Engineer: What is the target?

Analyst: A transcriptional regulator from Burkholderiales, possibly just one domain of it. The site is mostly helical surface with adjoining loops.

Engineer: The target sequence is: MNLRSFLDAQPRGYLKQLAKTLGVTSVYLSQLAAGQGGREPSPALCVAIEVATGRQVMRWDLRPKDWRQIWPELIAQAGAPVVAEAIAHA

The starting nanobody, numbered sequentially along its chain, is: EVQLVESGGGLVQAGGSLRLSCAASGSSSTLLLQRWYRQAPGKQRELVASIDDDGDTFYVDSVKGRFTISRDNAENTLYLQMNSLKPEDTAVYYCWDLRGFGYLKDYWGQGTQVTVSS

Modelled complex:
């Protein structure tokens, strides 16, 4: 689930708790979710978000363009997004 | 290494109560966050309740007012008091710990079955 949709679905207080746990501000985390300024979380922050959300927001949701280059070990993992070009040829 | 063991699940009639426990062992690492998740047959695992290291809590709307998350730090035990149980609460309940070791590490219990009959 992408970060924005996930956070919008959470109970009041979730964003503040997540930001505290990650060691970032609520404002910064909201800006990441909104994609403000073209922001992408660092690979390390992607892992932290994945863990702290109980794997409801995955690294491939946070870096959809380049997650395969950063974490090629995830390509075969259940639930991993498939490449759109590969789907078109199937 | 941290091990989590859930207990207190079982079969209960609708309107009844259960108290789940999650005992943690094997670590003195910094506890950051604890949650209960549940997974009903054929459904995705879902968040139920959360408690942070300051004791601040929140709940999903479907359980708010009926469930209470709490922690006993002296016993390293997380609780979920479940009142006014409904058949839709039937699921395997999992406790979840988030700890700091210079990086974030999560731990899952193996789950305890809760079955609510009508």

How do they meet?

Analyst: All structures and binding outcomes here are computed predictions, not measurements. The binder's CDR1 and CDR2 meet target Y14, Q17 and K20, while CDR3 lies against target A48, V51, A52 and R55. The best design so far is our baseline.

Engineer: Is predicted binding stronger or weaker with L104T?

Analyst: Much weaker. In CDR3, L104 packs against target A48, whereas the variant has no reliable pose. Threonine is shorter and more polar, so it probably covers that nonpolar spot poorly.

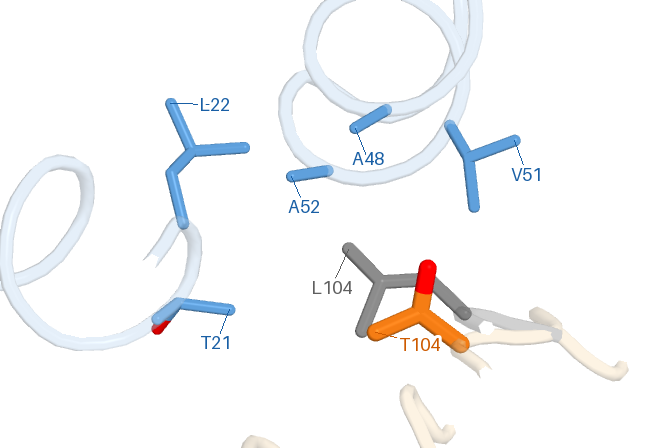
L104T, overlaid on the baseline pose near target A48, with the old side chain gray, the new one orange and target residues blue. In every panel, a dashed line is a polar contact in that particular model; some don't hold up in repeat predictions, and the text doesn't count them.

Engineer: After R35Y/D56S, does predicted binding go down?

Analyst: Yes, sharply. R35 in CDR1 packs on target Y14 and hydrogen-bonds to both Y14 and the target's A52 backbone. D56 in CDR2 only grazes target Q17. The variant finds no settled pose. Losing arginine's bridge is the likelier cause, but the pair cannot establish that.

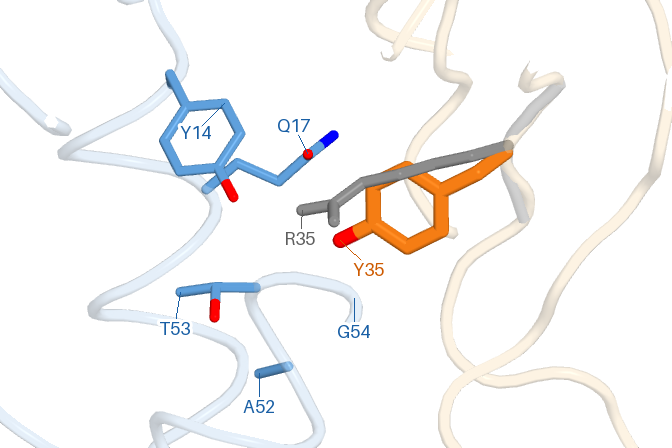
R35Y, overlaid on the baseline pose near target Y14 and A52.

Engineer: True or false: D53V/L98Y is predicted to bind less tightly than the baseline.

Analyst: True, far less. D53 in CDR2 forms a salt bridge with target K20, and L98 in CDR3 rests on target A52. Valine removes a charge and tyrosine adds bulk. With no dependable pose, either could be responsible.

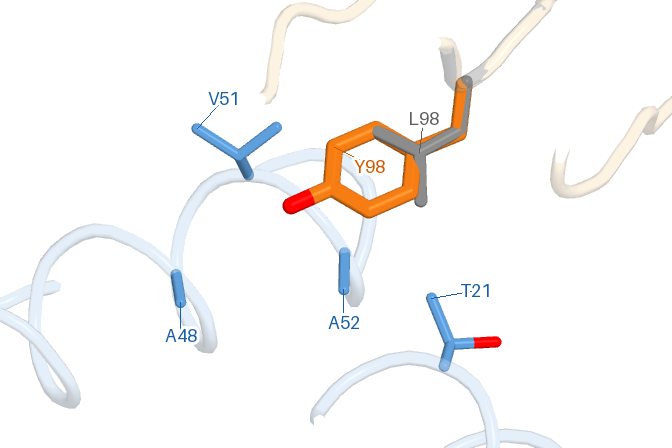
L98Y, overlaid on the baseline pose near target A52.

Engineer: Which way does the prediction move for S50Y/W96Y?

Analyst: Toward much weaker binding, with no convincing placement. S50 in CDR2 hydrogen-bonds to target Q17, and W96 in CDR3 covers target A52 and G54. A rigid ring might crowd the first spot and a smaller ring underfill the second, but their effects are inseparable here.

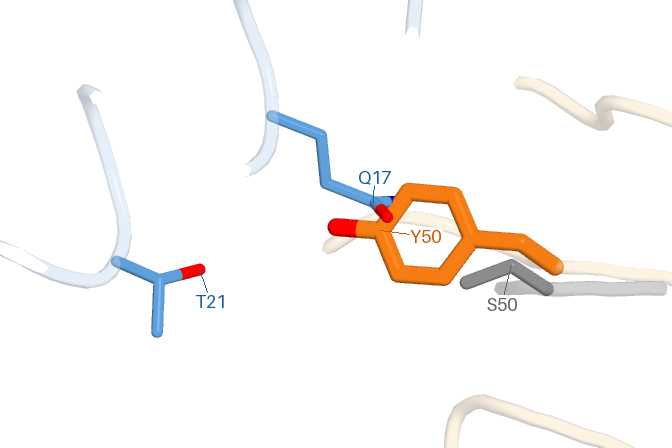
S50Y, overlaid on the baseline pose near target Q17 and T21.

Engineer: Does D54Q/L104F lower the expected binding?

Analyst: Yes, greatly, and the pose becomes uncertain. Glutamine lacks the charge with which D54, in CDR2, pairs with target K20. Phenylalanine stays nonpolar but changes the shape presented to target A48. Either change could do the damage.

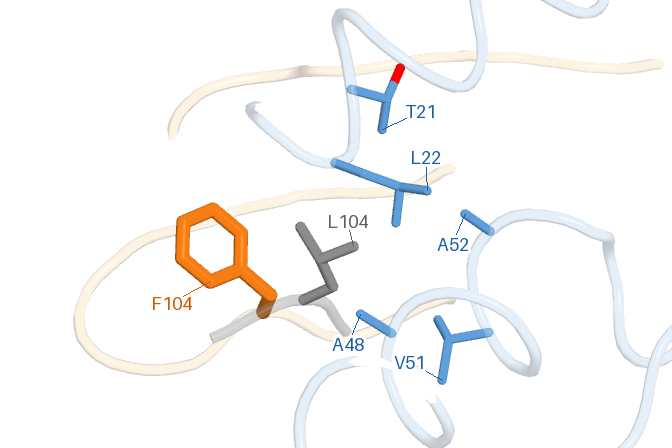
L104F, overlaid on the baseline pose near target A48 and A52.

Engineer: True or false: R35K weakens modelled binding.

Analyst: True, severely, and no trustworthy pose remains. Lysine keeps the positive charge but lacks arginine's flat guanidinium group, with its several hydrogen-bond donors. Linking target Y14 to the A52 backbone therefore seems to take more than charge.

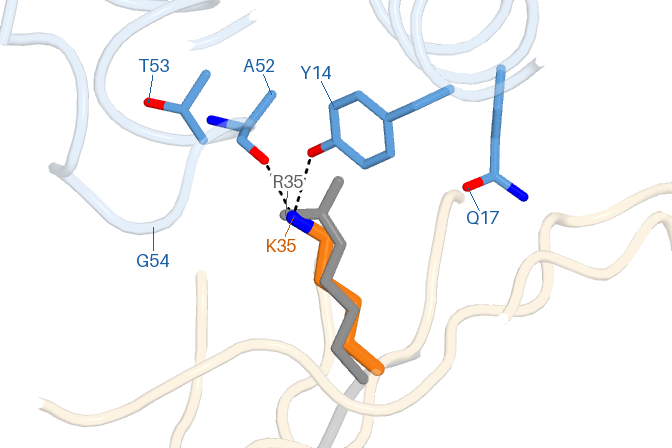
R35K beside target Y14 and A52.

Engineer: Should L33F/F58Y bind more strongly or more weakly?

Analyst: Far more weakly, by prediction. L33 in CDR1 sits against target Q17, and F58 in CDR2 against target P11, G13, Y14 and Q17. Both replacements add bulk, so crowding is plausible, although the variant has no clear pose to show where.

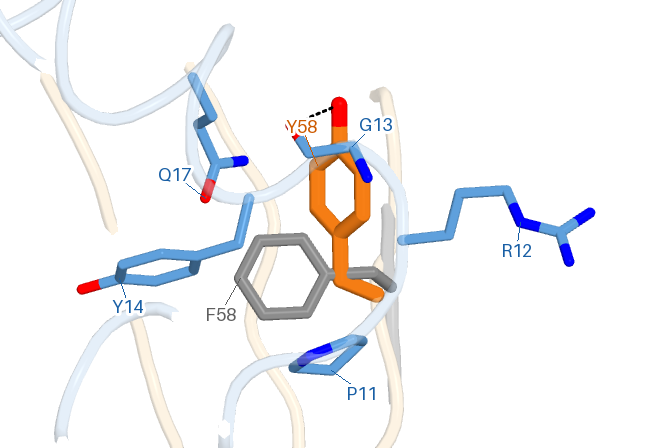
F58Y beside target P11, G13, Y14 and Q17.

Engineer: Does computed binding fall with W96N?

Analyst: Yes, steeply, leaving no well-defined complex. Target A52 and G54 have little or no side chain, so a broad ring can lie close against them. Small, polar asparagine probably cannot supply that cover.

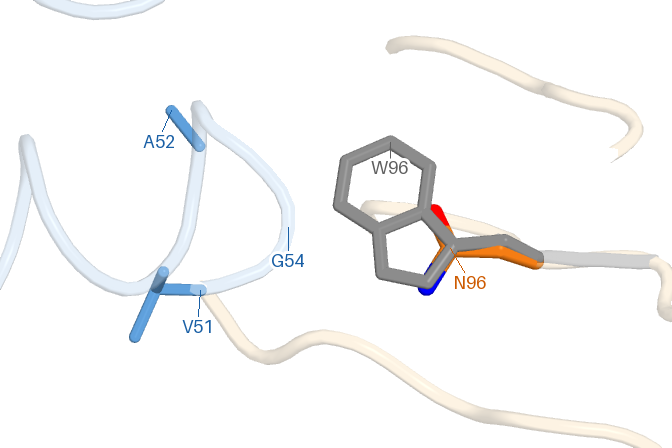
W96N, overlaid on the baseline pose near target A52 and G54.

Engineer: True or false: G100R is expected to bind less tightly.

Analyst: False; it is predicted to bind more tightly. G100 in CDR3 has no lasting target contact, while arginine reaches the backbone of target T21 with a hydrogen bond. That bond may help, as might losing glycine's flexibility. G100R joins the baseline.

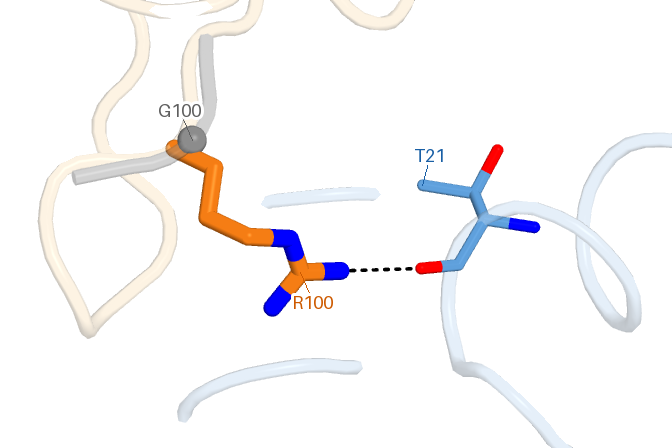
G100R beside target T21.

Engineer: Stronger or weaker predicted binding for S28T/F58V?

Analyst: Much stronger, and both replacements carry forward. Position 28 in CDR1 makes no persistent contact either way. V58 touches the same target residues as phenylalanine did: P11, G13, Y14 and Q17. Binder L47 gains packing on target P11, while D52 packing and a D56 backbone hydrogen bond appear at target Q17. The bonds from R35 to target Q17 and R100 to target T21 disappear. The binder may be reseating, though this pair cannot assign credit.

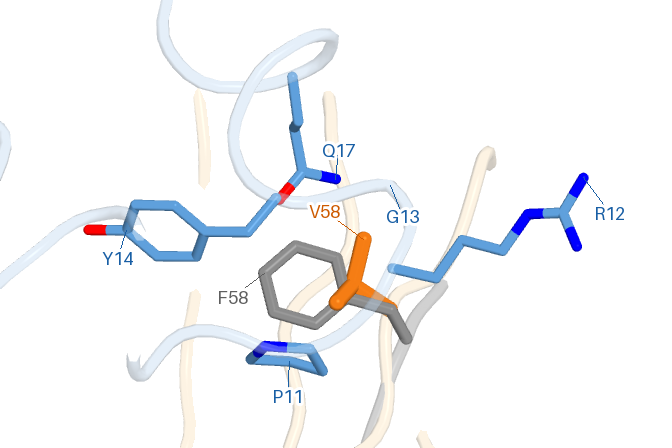
F58V beside target P11, G13, Y14 and Q17.

Engineer: With T28 kept, does V58F bring predicted binding down?

Analyst: Yes, a long way, which isolates valine's contribution. The ring touches target R12 instead of Y14, and binder D56 loses its backbone bond to target Q17. A compact side chain apparently lets CDR2 settle better against this patch.

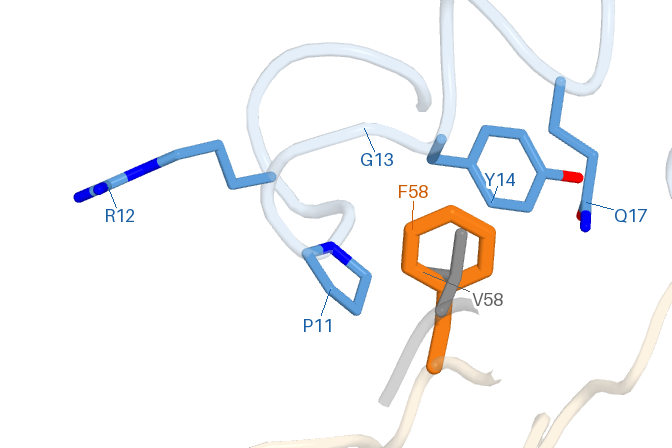
V58F beside target P11, R12, G13, Y14 and Q17.

Engineer: True or false: D53V alone reduces expected binding.

Analyst: False; the prediction is roughly equal, so the baseline stays. Valine loses the salt bridge to target K20, but binder D56 forms one, apparently compensating. This casts suspicion on L98Y in the earlier pair, although that design had a different baseline.

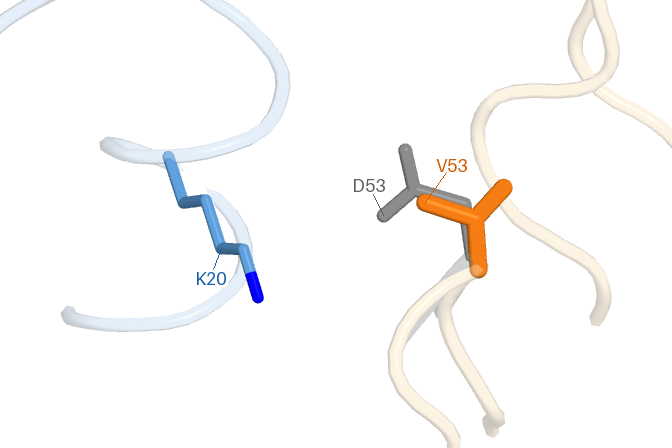
D53V beside target K20.

Engineer: Is Y59F modelled as stronger or weaker?

Analyst: Neither; about equal, and it is not kept. Both rings at this CDR2 position only brush target P11, so the hydroxyl seems to add little.

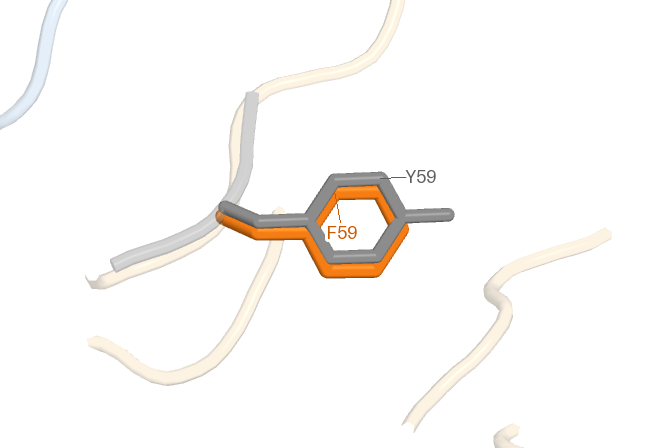
Y59F, with no target residue close enough to be drawn.

Engineer: Does predicted binding drop after D54W?

Analyst: Yes, heavily. The salt bridge to target K20 gives way to a glancing contact. Binder V58 also loses its packing on target Q17, and framework V60 on target P11. Lost charge and added bulk may both contribute, and lost charge would also fit D54Q/L104F.

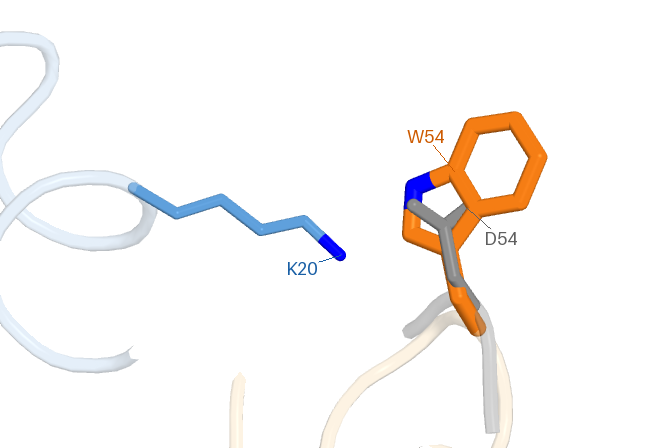
D54W beside target K20.

Engineer: True or false: R100Y loosens computed binding.

Analyst: False; it comes out about the same, and arginine stays. By now R100 only skims target T21, and tyrosine makes no consistent contact. Arginine's earlier hydrogen bond appears unnecessary in this baseline.

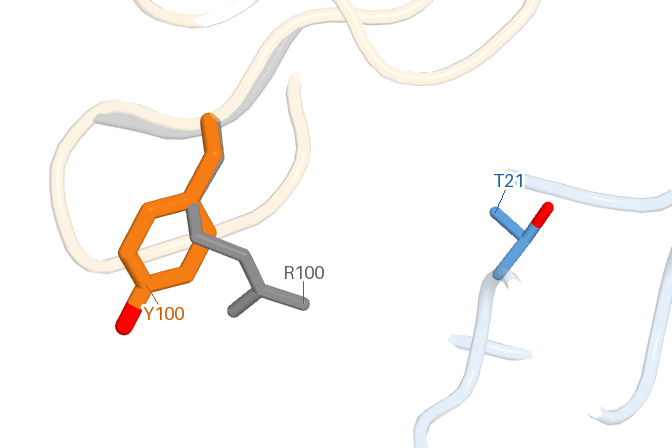
R100Y beside target T21.

Engineer: Does D52P/Y59W give stronger or weaker predicted binding?

Analyst: Weaker. D52 in CDR2 packs on target Q17 and pairs with target K20, whereas proline scarcely meets Q17. Binder D53 loses its salt bridge too. New backbone hydrogen bonds, from S50 to target Q17 and D54 to target K20, do not make up the loss. Position 59 still just grazes target P11, so proline is the likelier cause, though it is not isolated.

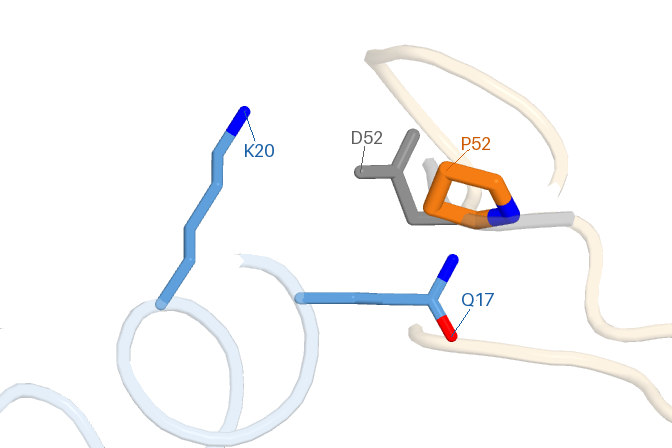
D52P beside target Q17 and K20.

Engineer: Does S50Q send modelled binding down?

Analyst: No, it stays about level and is not adopted. Glutamine keeps the hydrogen bond to target Q17 and adds packing on target Y14. At target Q17, binder D52 gains a hydrogen bond while L33 loses its packing. These changes may cancel out.

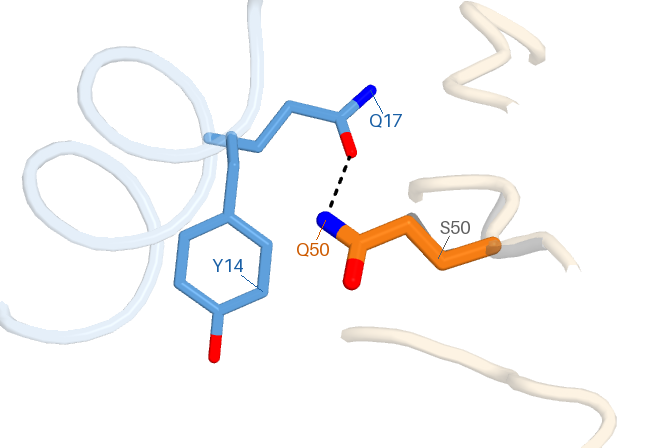
S50Q beside target Y14 and Q17.

Engineer: True or false: Y59N is predicted to bind less tightly.

Analyst: False; it is roughly equal, leaving the baseline unchanged. Asparagine, like tyrosine, hardly contacts target P11. Binder V58 loses its packing on target Q17 without evident cost. The ring at 59 seems dispensable.

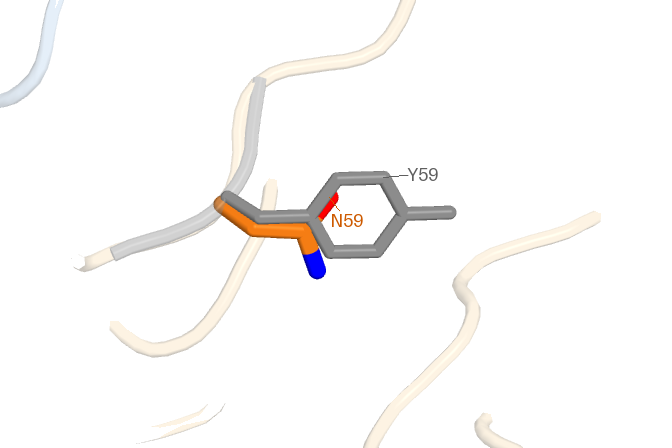
Y59N, with no target residue close enough to be drawn.

Engineer: Which design is best overall?

Analyst: S28T/F58V/G100R, with a confidently modelled interface and far stronger predicted binding than the start.

Its sequence is: EVQLVESGGGLVQAGGSLRLSCAASGSTSTLLLQRWYRQAPGKQRELVASIDDDGDTVYVDSVKGRFTISRDNAENTLYLQMNSLKPEDTAVYYCWDLRRFGYLKDYWGQGTQVTVSS

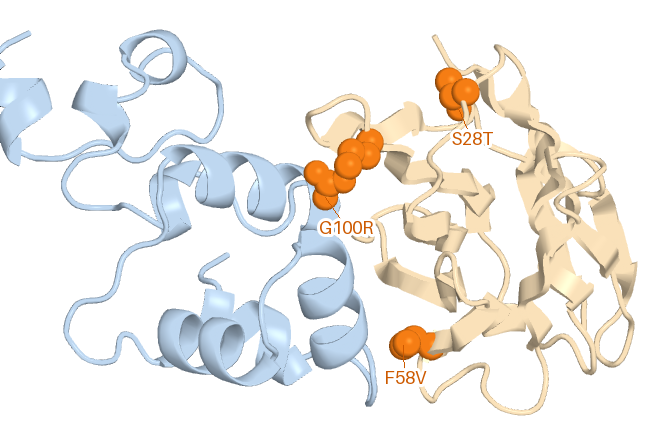
The final complex, with the target pale blue, the binder pale orange and the S28T/F58V/G100R side chains as orange spheres.

Engineer: What does this target want from a binder?

Analyst: The predictions favor compact, nonpolar valine at binder position 58, against target P11, G13, Y14 and Q17. They favor arginine at 35 to link target Y14 with the A52 backbone, and broad or nonpolar cover from W96 and L104 over target A52 and A48. L98 adds packing on target A52, and D106 pairs with target R55, though neither is varied alone.

Target K20 suits a cluster of acids, with D54 and probably D52 mattering more than D53. Target Q17 accepts a hydrogen bond from serine or glutamine at 50. Position 59 is tolerant, and 100 takes arginine or tyrosine about equally.

The predictions argue against an aromatic ring at 58, lysine at 35, tryptophan at 54, small polar residues at 96 or 104, and probably proline at 52.